# An antibody Fv on the helix-and-loop face of an anti-sigma factor antagonist

## The surface the binder covers

The target is an anti-sigma factor antagonist from Deferribacter, a bacterial protein of a family that helps control sigma factors. The binder is an antibody Fv, one heavy and one light variable domain. Every pose and every verdict below is a structure model's opinion of the interface; nothing here has been measured at the bench.

Target sequence: MDILRKEENGIITFKVNSLRIDASVVGELKDVVVKDIVEGAKIILDLNNVEYMDSTSLSVLVFFYKEAKQKGAIFKIVTNNDKVLSIFITTGLIRALEIVKDYDEAVKEILEGS

Starting Fv, both chains: VH: EVQLQQSGPELVKPGASVKISCKASGYTFTSRSMNWVKQSPEKSLEWIGEMNQKLNIITYNQNFKAKATLTVDQSSSTAYMQLKSLTSEDSAVYYCARNYRSLSGGTYYGMDVWGTGTTVTVSS VL: DIQMTQSPASLSASVGATVTITCRTSENVFEFLAWYQQRQGKSPQLLVYAADDLADGVPSRFSGSGSGTQYSLKINSLQSEDVARYYCQHFLGPVVTFGGGTQLEIK

This is the structural model for those sequences.
């Protein structure tokens, strides 16, 4: 799984460059991202290249949310992919997770504190 | 102060339609989703649907898909719900309620602000 | 759809008592559960979000708890102004569901 990490303006972005996230690879995603979920962290998980996530892999997104909540960190998910958005709607994670369609909008929200 | 001001009570005949308004003030209207909830005379609460303006997604409870239509007018910061083909079973108090999420930690607050309620009475 | 069972449907207790209202869900809702208070003739008001976080301005005698499929609202040192109807709500799944409600009275 190709995961690109960058840090800019105090925001850490993980971009997943895979079409699919499933149980076979989600452990790698968890291990890479969780290291940066520290107190006051500002995290964006960019899933714009992702077209599919299975129900097993979705539990890792809930784990990131709970870790961020516990640490007082910001955790946003960026995607404009209708297939992934439909999965979030069907599972109800659309309400539980903070999802933003546009990467630049997510950055702006974090920097402006809205 | 965040407020959701709903339109006044409606007394209508069976088969009619009504359009209930919910005017928001005190926050950026487009940054939060709006729910609609029915409260029966027996006090049960039923979720009707949600307009998520940030994601441009409307979700309906399947029991209300043929009954309710959710719309917004962003320029007036007003959400609307139209109810059609009214029967006595539609007599209820209807609420709008916004969802809220804090930026800090992304904590989801649920329906933190509820509207004033709109009583719809469908006479026989 | 995720089903909710709220209990009891009604309860009566003395001022100063401790009461507990429960919600059970058919599936794990990952603590995405809220509690609301509705006083007679008023709109519902948020009491607890994220299963155990108190909303601003809510007295500390209220507390939420639970995880997985079982959640509780506890009211310590019951006051006369706590007479209301209480609802739980989950936010997971395509359909948002409320509990059946609990009417609380003072004896």

Numbering runs sequentially along each chain. Binder residues carry the prefix H: or L:, while target residues have none.

The binder covers a mixed surface. One helix offers Val62, Tyr65, Lys66 and Lys69; a second stretch runs from Ile89 through Leu93 to Arg95 and Ala96. Beside them lie a loop from Leu97 to Lys101, a strand edge at Ile74 to Lys76, and Glu109 on a later helix. Greasy patches therefore sit among basic side chains, with acids at Glu98 and Glu109. The starting Fv answers with acids of its own: H:Glu50 faces Arg95, L:Glu31 faces Lys66 and L:Asp53 faces Lys69. H:Leu55 and L:Phe32 cover greasy ground.

Each step below tests one or two replacements against the incumbent, the best design so far.

## CDR-L3, CDR-L1 and CDR-H2

Q: Does L:p.Gly93Val/L:p.Val96Ile improve binding to the target?

A: No, it is predicted to make binding far worse, and the starting Fv remains the incumbent. Both residues sit in CDR-L3. L:Gly93 pairs backbone to backbone with Thr91 and also reaches Arg95 through its backbone; L:Val96 rests against Arg95. With the replacements, the model no longer places either residue reliably. Valine's extra bulk may crowd a spot where glycine fits, but the two changes are not separated.

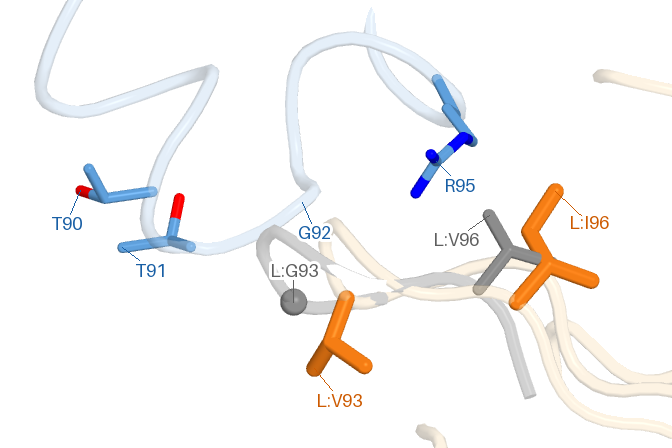
L:p.Gly93Val and L:p.Val96Ile near target Thr90, Thr91, Gly92 and Arg95, with the old side chains gray, the new ones orange and the target's residues blue. Here and below, any dashes link polar atoms that lie close in one sampled model; only those that persist from model to model count as bonds in the text.

Q: Does the H:p.Ile57Thr/L:p.Phe32Tyr variant represent an improvement in binding to the target?

A: No, a large predicted regression, so the incumbent stays. H:Ile57, in CDR-H2, lies against Ile89; L:Phe32, in CDR-L1, lies against Tyr65 and Ala96. Neither new residue is placed with confidence. Both replacements add a hydroxyl to a greasy contact, which is a plausible cost, though the pair cannot say which one matters more.

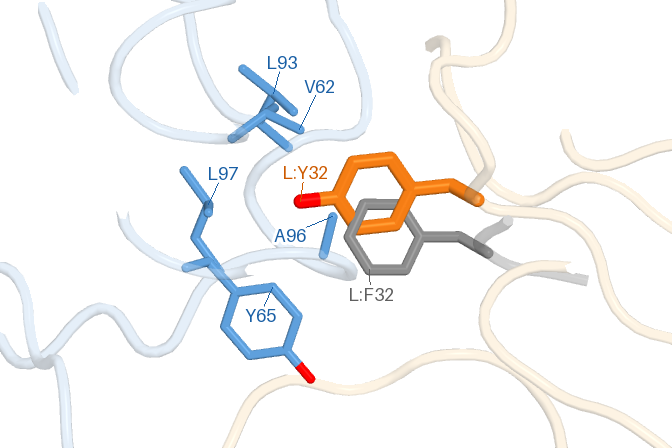
L:p.Phe32Tyr near target Val62, Tyr65, Leu93, Ala96 and Leu97.

Q: Predict the outcome of L:p.Phe30Met on complex formation with the target.

A: Complex formation is predicted to be favoured, and this design becomes the incumbent. In CDR-L1, L:Phe30 only grazes Lys66, whereas L:Met30 makes a backbone hydrogen bond to it. Across the interface, H:Glu50 now also lies against Arg95. Methionine is slimmer and more flexible than phenylalanine, which may let the loop settle closer to the target.

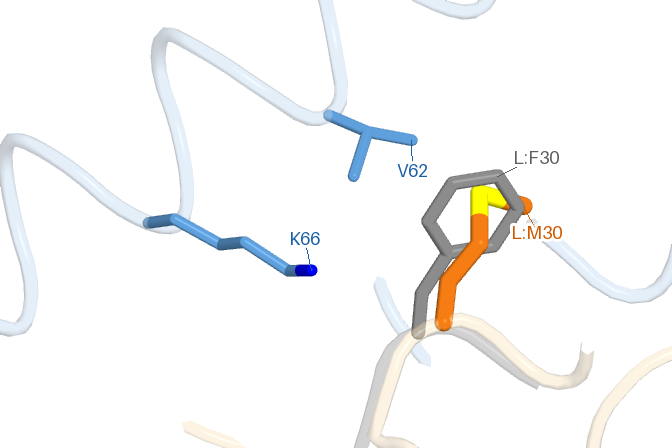
L:p.Phe30Met near target Val62 and Lys66.

Q: Does H:p.Glu50Tyr/H:p.Leu55Arg undermine what the incumbent already does well against the target?

A: Yes, it is predicted to undermine it severely, and the design is dropped. Both residues are in CDR-H2. H:Tyr50 still lies against Arg95 but loses the salt bridge that H:Glu50 made. H:Leu55 gives up its greasy contacts with Ile94, Ile99 and Lys101, along with a backbone hydrogen bond to Lys101. H:Arg55 gains salt bridges with Glu98 and Glu109, yet it also sits near the like-charged Lys76. The new charge pairs probably do not repay what the two positions lose together.

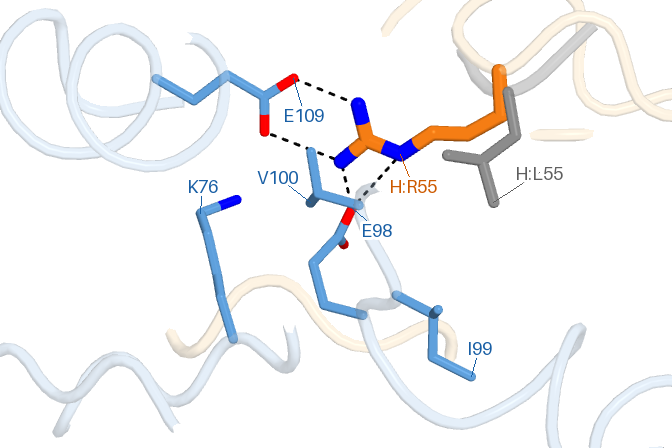
H:p.Leu55Arg near target Lys76, Glu98, Ile99, Val100 and Glu109, with the old binder laid onto the new pose.

## CDR-H3, then CDR-H2 with the light-chain framework

Q: Does H:p.Arg101His/H:p.Gly106Thr improve binding to the target?

A: Yes, binding is predicted to improve, and the pair is carried forward. In CDR-H3, the side chain of H:Arg101 hydrogen-bonds to the backbone of Arg95, Ala96 and Leu97; H:His101 gives that up and merely grazes Glu98. H:Gly106 has little contact, while the side chain of H:Thr106 hydrogen-bonds to the backbone of Ala73. L:Pro94 also gains a backbone hydrogen bond to Arg95, as H:Glu50 loses its packing there. Threonine's polar side chain, where glycine has none, may account for part of the gain, but the pair is not separated.

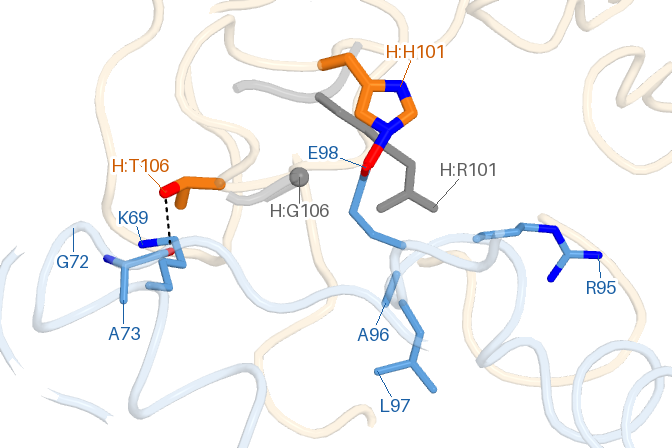
H:p.Arg101His and H:p.Gly106Thr near target Lys69, Gly72, Ala73, Arg95, Ala96, Leu97 and Glu98.

Q: Does the H:p.Leu55Asp/L:p.Tyr49Thr variant represent an improvement in binding to the target?

A: No, a large predicted regression; the incumbent holds. H:Leu55 covers Ile94, Ile99 and Lys101 from CDR-H2, and L:Tyr49, a framework residue, lies against Lys69. Neither replacement is placed reliably. Aspartate puts a charge where leucine meets two isoleucines, a likely penalty, though losing the tyrosine may contribute.

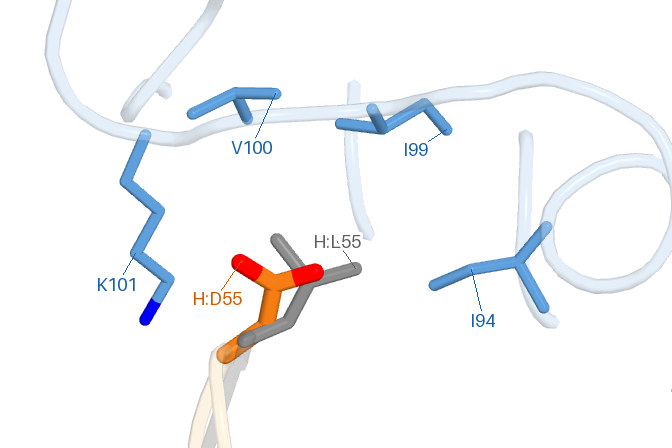
H:p.Leu55Asp near target Ile94, Ile99, Val100 and Lys101, with the variant laid onto the earlier design's pose.

## CDR-L3 and CDR-H3 around Arg95

Q: Predict the outcome of H:p.Thr106Asp/L:p.Pro94Asp on complex formation with the target.

A: Complex formation is predicted to be disfavoured, and the incumbent stays. H:Asp106 finds no steady partner, so the side-chain bond from H:Thr106 to the backbone of Ala73 is gone. L:Asp94 looks better connected than L:Pro94: it keeps the backbone bond to Arg95 and adds backbone pairing and packing at Thr90. Elsewhere H:Thr107 loses its backbone bond to Tyr65, and L:Phe32 its contact with Leu93. The losses may outweigh the gains at L:94, but the step does not isolate either change.

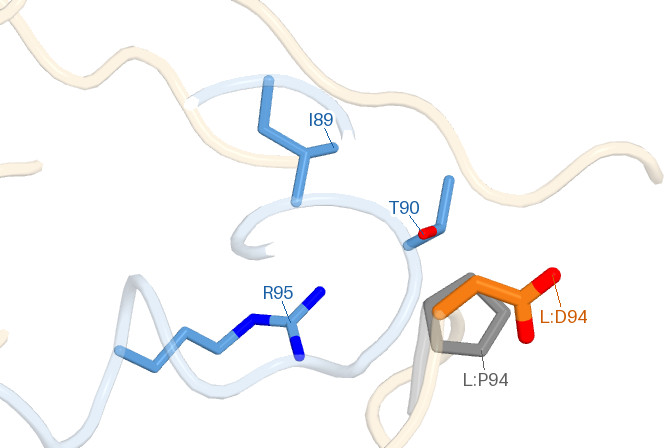
L:p.Pro94Asp near target Ile89, Thr90 and Arg95.

Q: Does L:p.Phe91Asn/L:p.Val95Asp undermine what the incumbent already does well against the target?

A: Yes, it is predicted to undermine it, so nothing is carried forward. L:Phe91, in CDR-L3, covers Arg95 and Ala96 and makes a backbone hydrogen bond to Arg95. L:Asn91 keeps only the backbone bond. L:Val95 and L:Asp95 alike just skim Arg95. Asparagine is smaller and uncharged, so it probably offers Arg95 little in exchange for the ring; the part played by L:Asp95 is unknown.

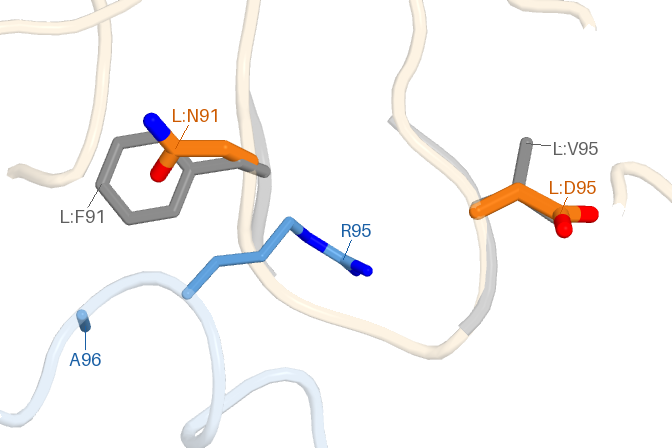
L:p.Phe91Asn and L:p.Val95Asp near target Arg95 and Ala96.

Q: Does H:p.Tyr108Met/L:p.Phe32Leu improve binding to the target?

A: No, it is predicted to make binding worse, and the incumbent survives. H:Met108, in CDR-H3, actually gains contact with Tyr65 and Lys69, where H:Tyr108 has only light touches on Tyr65 and Arg95. L:Leu32 keeps Ala96 but loses Val62, Tyr65 and Leu93, all of which L:Phe32 covers. Leucine is smaller and lacks the aromatic ring, which may explain the loss, with the caveat that both positions change.

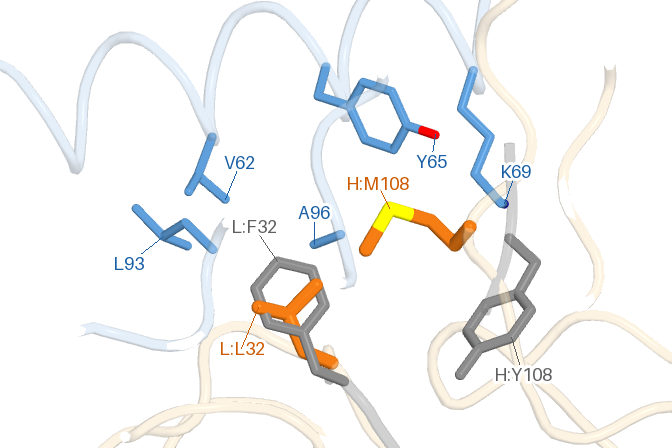
L:p.Phe32Leu and H:p.Tyr108Met near target Val62, Tyr65, Lys69, Leu93 and Ala96.

Q: Does the L:p.Phe91Tyr/L:p.Pro94Thr variant represent an improvement in binding to the target?

A: No, a predicted regression, and the incumbent is kept. L:Tyr91 merely brushes Gly92 and Arg95, losing both the packing and the backbone bond of L:Phe91. L:Thr94 keeps the backbone bond to Arg95 and adds a side-chain bond to the backbone of Thr90. An aromatic ring alone is evidently not enough at L:91 in this pairing; the added hydroxyl may fit poorly there.

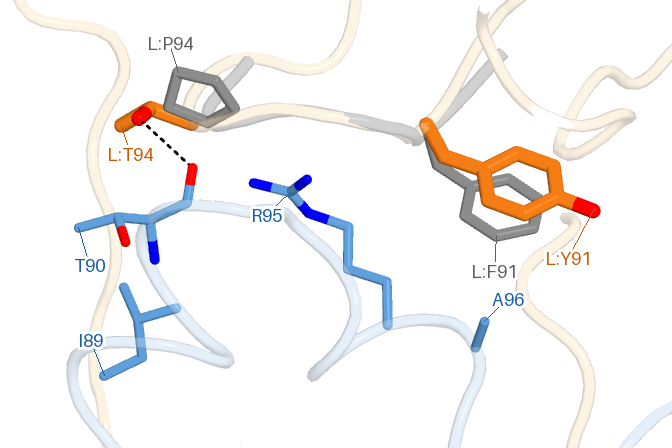
L:p.Pro94Thr and L:p.Phe91Tyr near target Ile89, Thr90, Arg95 and Ala96.

Q: Predict the outcome of L:p.Phe91Ser on complex formation with the target.

A: Complex formation is predicted to be disfavoured, and the incumbent stands. This replacement is alone, so the verdict belongs to it. L:Ser91 keeps the backbone bond to Arg95 but no longer covers Arg95 or Ala96. The backbone bonds from H:Thr107 to Tyr65 and from L:Pro94 to Arg95 also disappear, while H:Thr106 gains contact with Tyr65. Serine is probably too small, and has no charge, to make up for the ring.

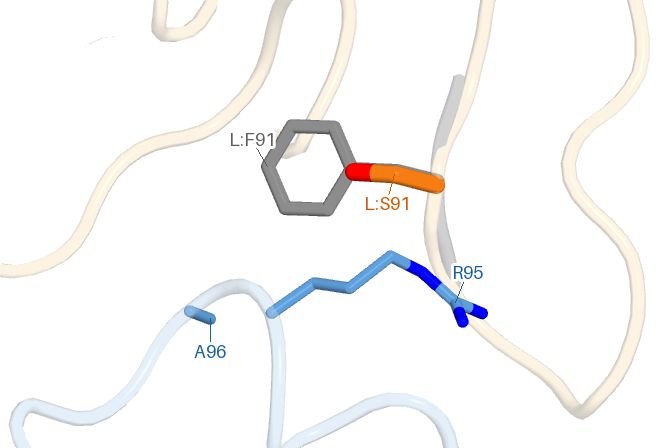
L:p.Phe91Ser near target Arg95 and Ala96.

Q: Does H:p.Thr107Pro/L:p.Leu92His undermine what the incumbent already does well against the target?

A: Yes, it is predicted to undermine it badly, and the design is set aside. In CDR-H3, H:Pro107 still leans on Glu98 but loses the backbone hydrogen bond that H:Thr107 makes to Tyr65. In CDR-L3, L:His92 keeps a faint touch on Thr91 and drops the one on Leu93. These contact changes look small beside the size of the drop. Proline's rigidity may disturb the loop, but that remains a guess.

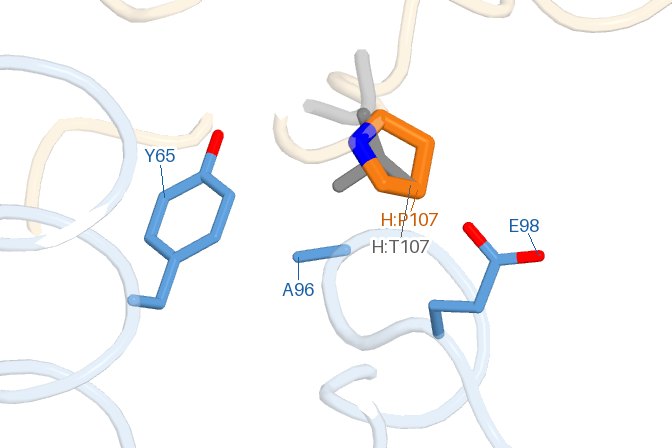
H:p.Thr107Pro near target Tyr65, Ala96 and Glu98.

Q: Does H:p.His101Lys/L:p.Leu92Arg improve binding to the target?

A: No, it is predicted to make binding worse, leaving the incumbent in place. H:Lys101 forms a salt bridge with Glu98, where H:His101 makes only slight contact, and H:Tyr108 gains packing on Lys69. L:Arg92 loses the light touch on Leu93. The contacts do not explain the result: a new salt bridge comes with a poorer verdict. A charged arginine may suit the greasy Leu93 badly, but the step cannot confirm it.

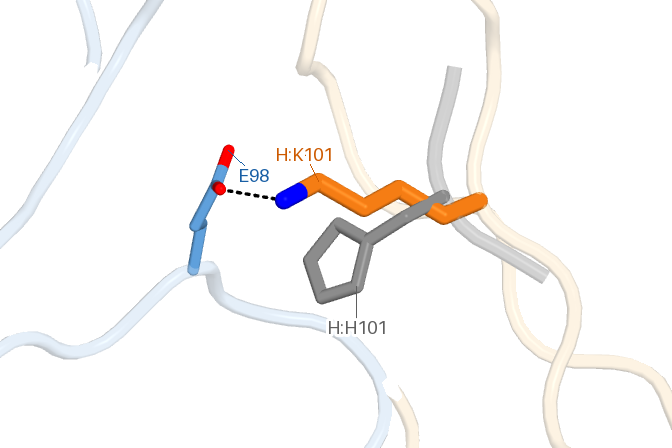
H:p.His101Lys near target Glu98.

Q: Does the H:p.Gly105Lys/L:p.Phe91Asp variant represent an improvement in binding to the target?

A: Yes, a predicted improvement, and the pair joins the incumbent. L:Asp91 keeps the backbone bond to Arg95 while losing the ring's packing on Arg95 and Ala96. H:Lys105, in CDR-H3, has only slight contact with Ala73 and Ile74. Several contacts shift: H:Glu50 lies against Arg95 again, H:Lys54 against Val100, and the side chain of H:His101 bonds to the backbone of Arg95, while H:Thr107, L:Phe32 and L:Pro94 each lose one. Unlike asparagine or serine, aspartate brings a negative charge near Arg95, which may help, though no salt bridge appears here and H:Lys105 could share the credit.

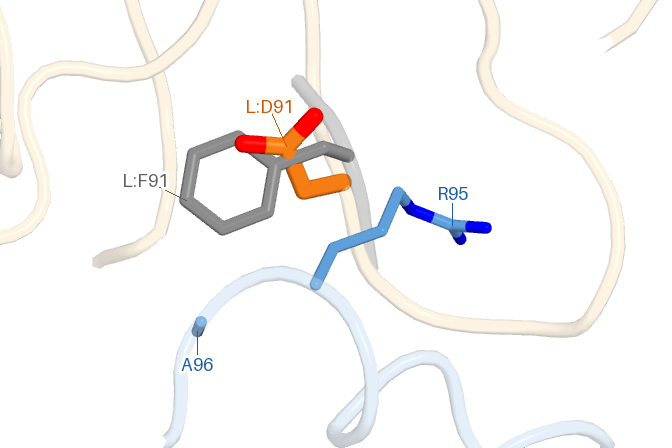
L:p.Phe91Asp near target Arg95 and Ala96.

Q: Predict the outcome of L:p.Leu92Met/L:p.Pro94Glu on complex formation with the target.

A: Complex formation is predicted to be favoured, and both replacements are carried forward. L:Met92 lies firmly against Leu93, where L:Leu92 made only light contact. L:Glu94 packs against Ile89 and Thr90, pairs backbone to backbone with Thr90 and makes a backbone bond to Arg95. L:Asp91 now forms a salt bridge with Arg95. Methionine's long, greasy side chain is a natural match for Leu93, but the two changes share the credit.

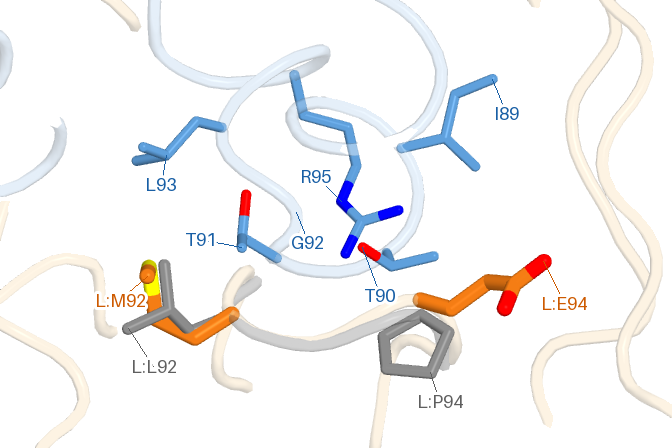
L:p.Pro94Glu and L:p.Leu92Met near target Ile89, Thr90, Thr91, Gly92, Leu93 and Arg95.

## CDR-L2 at Lys69

Q: Does L:p.Asp53Val undermine what the incumbent already does well against the target?

A: Yes, it is predicted to undermine it severely, and the incumbent stays. This replacement is alone. L:Asp53 makes a salt bridge with Lys69; L:Val53 just skims the same lysine. Valine has no charge to offer, and the lost charge pair is the likely reason.

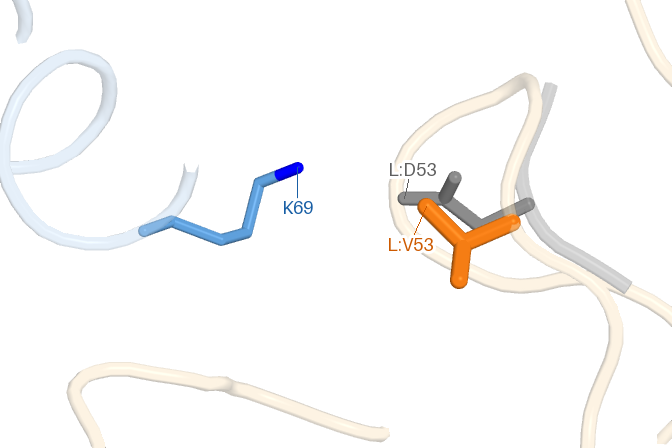
L:p.Asp53Val near target Lys69.

## The whole interface

The best design carries L:p.Phe30Met, H:p.Arg101His/H:p.Gly106Thr, H:p.Gly105Lys/L:p.Phe91Asp and L:p.Leu92Met/L:p.Pro94Glu. It is predicted to be far better than the starting Fv.

Final Fv, both chains: VH: EVQLQQSGPELVKPGASVKISCKASGYTFTSRSMNWVKQSPEKSLEWIGEMNQKLNIITYNQNFKAKATLTVDQSSSTAYMQLKSLTSEDSAVYYCARNYHSLSKTTYYGMDVWGTGTTVTVSS VL: DIQMTQSPASLSASVGATVTITCRTSENVMEFLAWYQQRQGKSPQLLVYAADDLADGVPSRFSGSGSGTQYSLKINSLQSEDVARYYCQHDMGEVVTFGGGTQLEIK

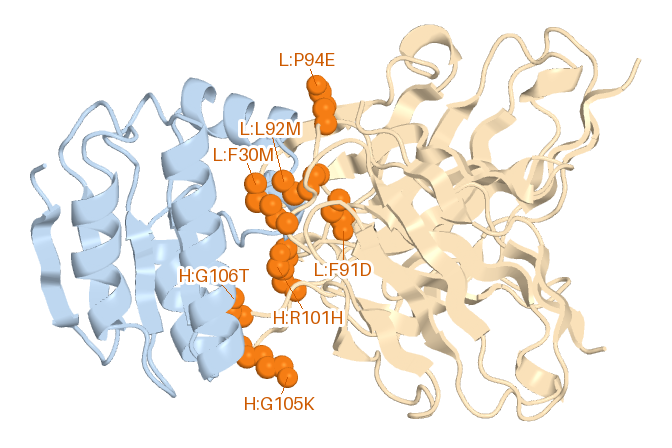
The whole final complex, with the target pale blue, the binder pale orange and the side chains that differ from the start shown as orange spheres.

## What this target wants from a binder

The predictions favor acids facing the target's basic residues. L:Asp53 at Lys69 is the clearest case, since its loss was tested alone. H:Glu50 at Arg95 fits the same pattern, though it was replaced only alongside H:Leu55. L:Glu31 pairs with Lys66 in the final model but was never varied.

Greasy ground calls for greasy side chains. H:Leu55 serves Ile94 and Ile99, and both charged replacements there fared far worse, each with a partner change. H:Ile57 suits Ile89, and L:Phe32 suits Val62, Tyr65 and Ala96; tyrosine and leucine at L:32 both came out worse, again in pairs. Methionine at L:30 is favored on its own evidence, and at L:92 as part of a pair, whereas histidine and arginine at L:92 sat in designs that lost ground.

At L:91, serine alone is worse than phenylalanine, and asparagine and tyrosine did no better in pairs. Aspartate is favored, but only as tested with H:Lys105. At L:94, glutamate is favored alongside L:Met92; aspartate and threonine appeared in losing pairs, so the position's own preference is less certain.

In CDR-H3, the predictions favor histidine at H:101 and threonine at H:106 as a pair, with the threonine side chain bonding to the backbone near Ala73. It seems wise to avoid aspartate at H:106 and proline at H:107, and to keep L:Gly93 and L:Val96 as they are, though none of these was tested alone. Finally, a new salt bridge is no guarantee: arginine at H:55 and lysine at H:101 each gained one in a design predicted to be worse.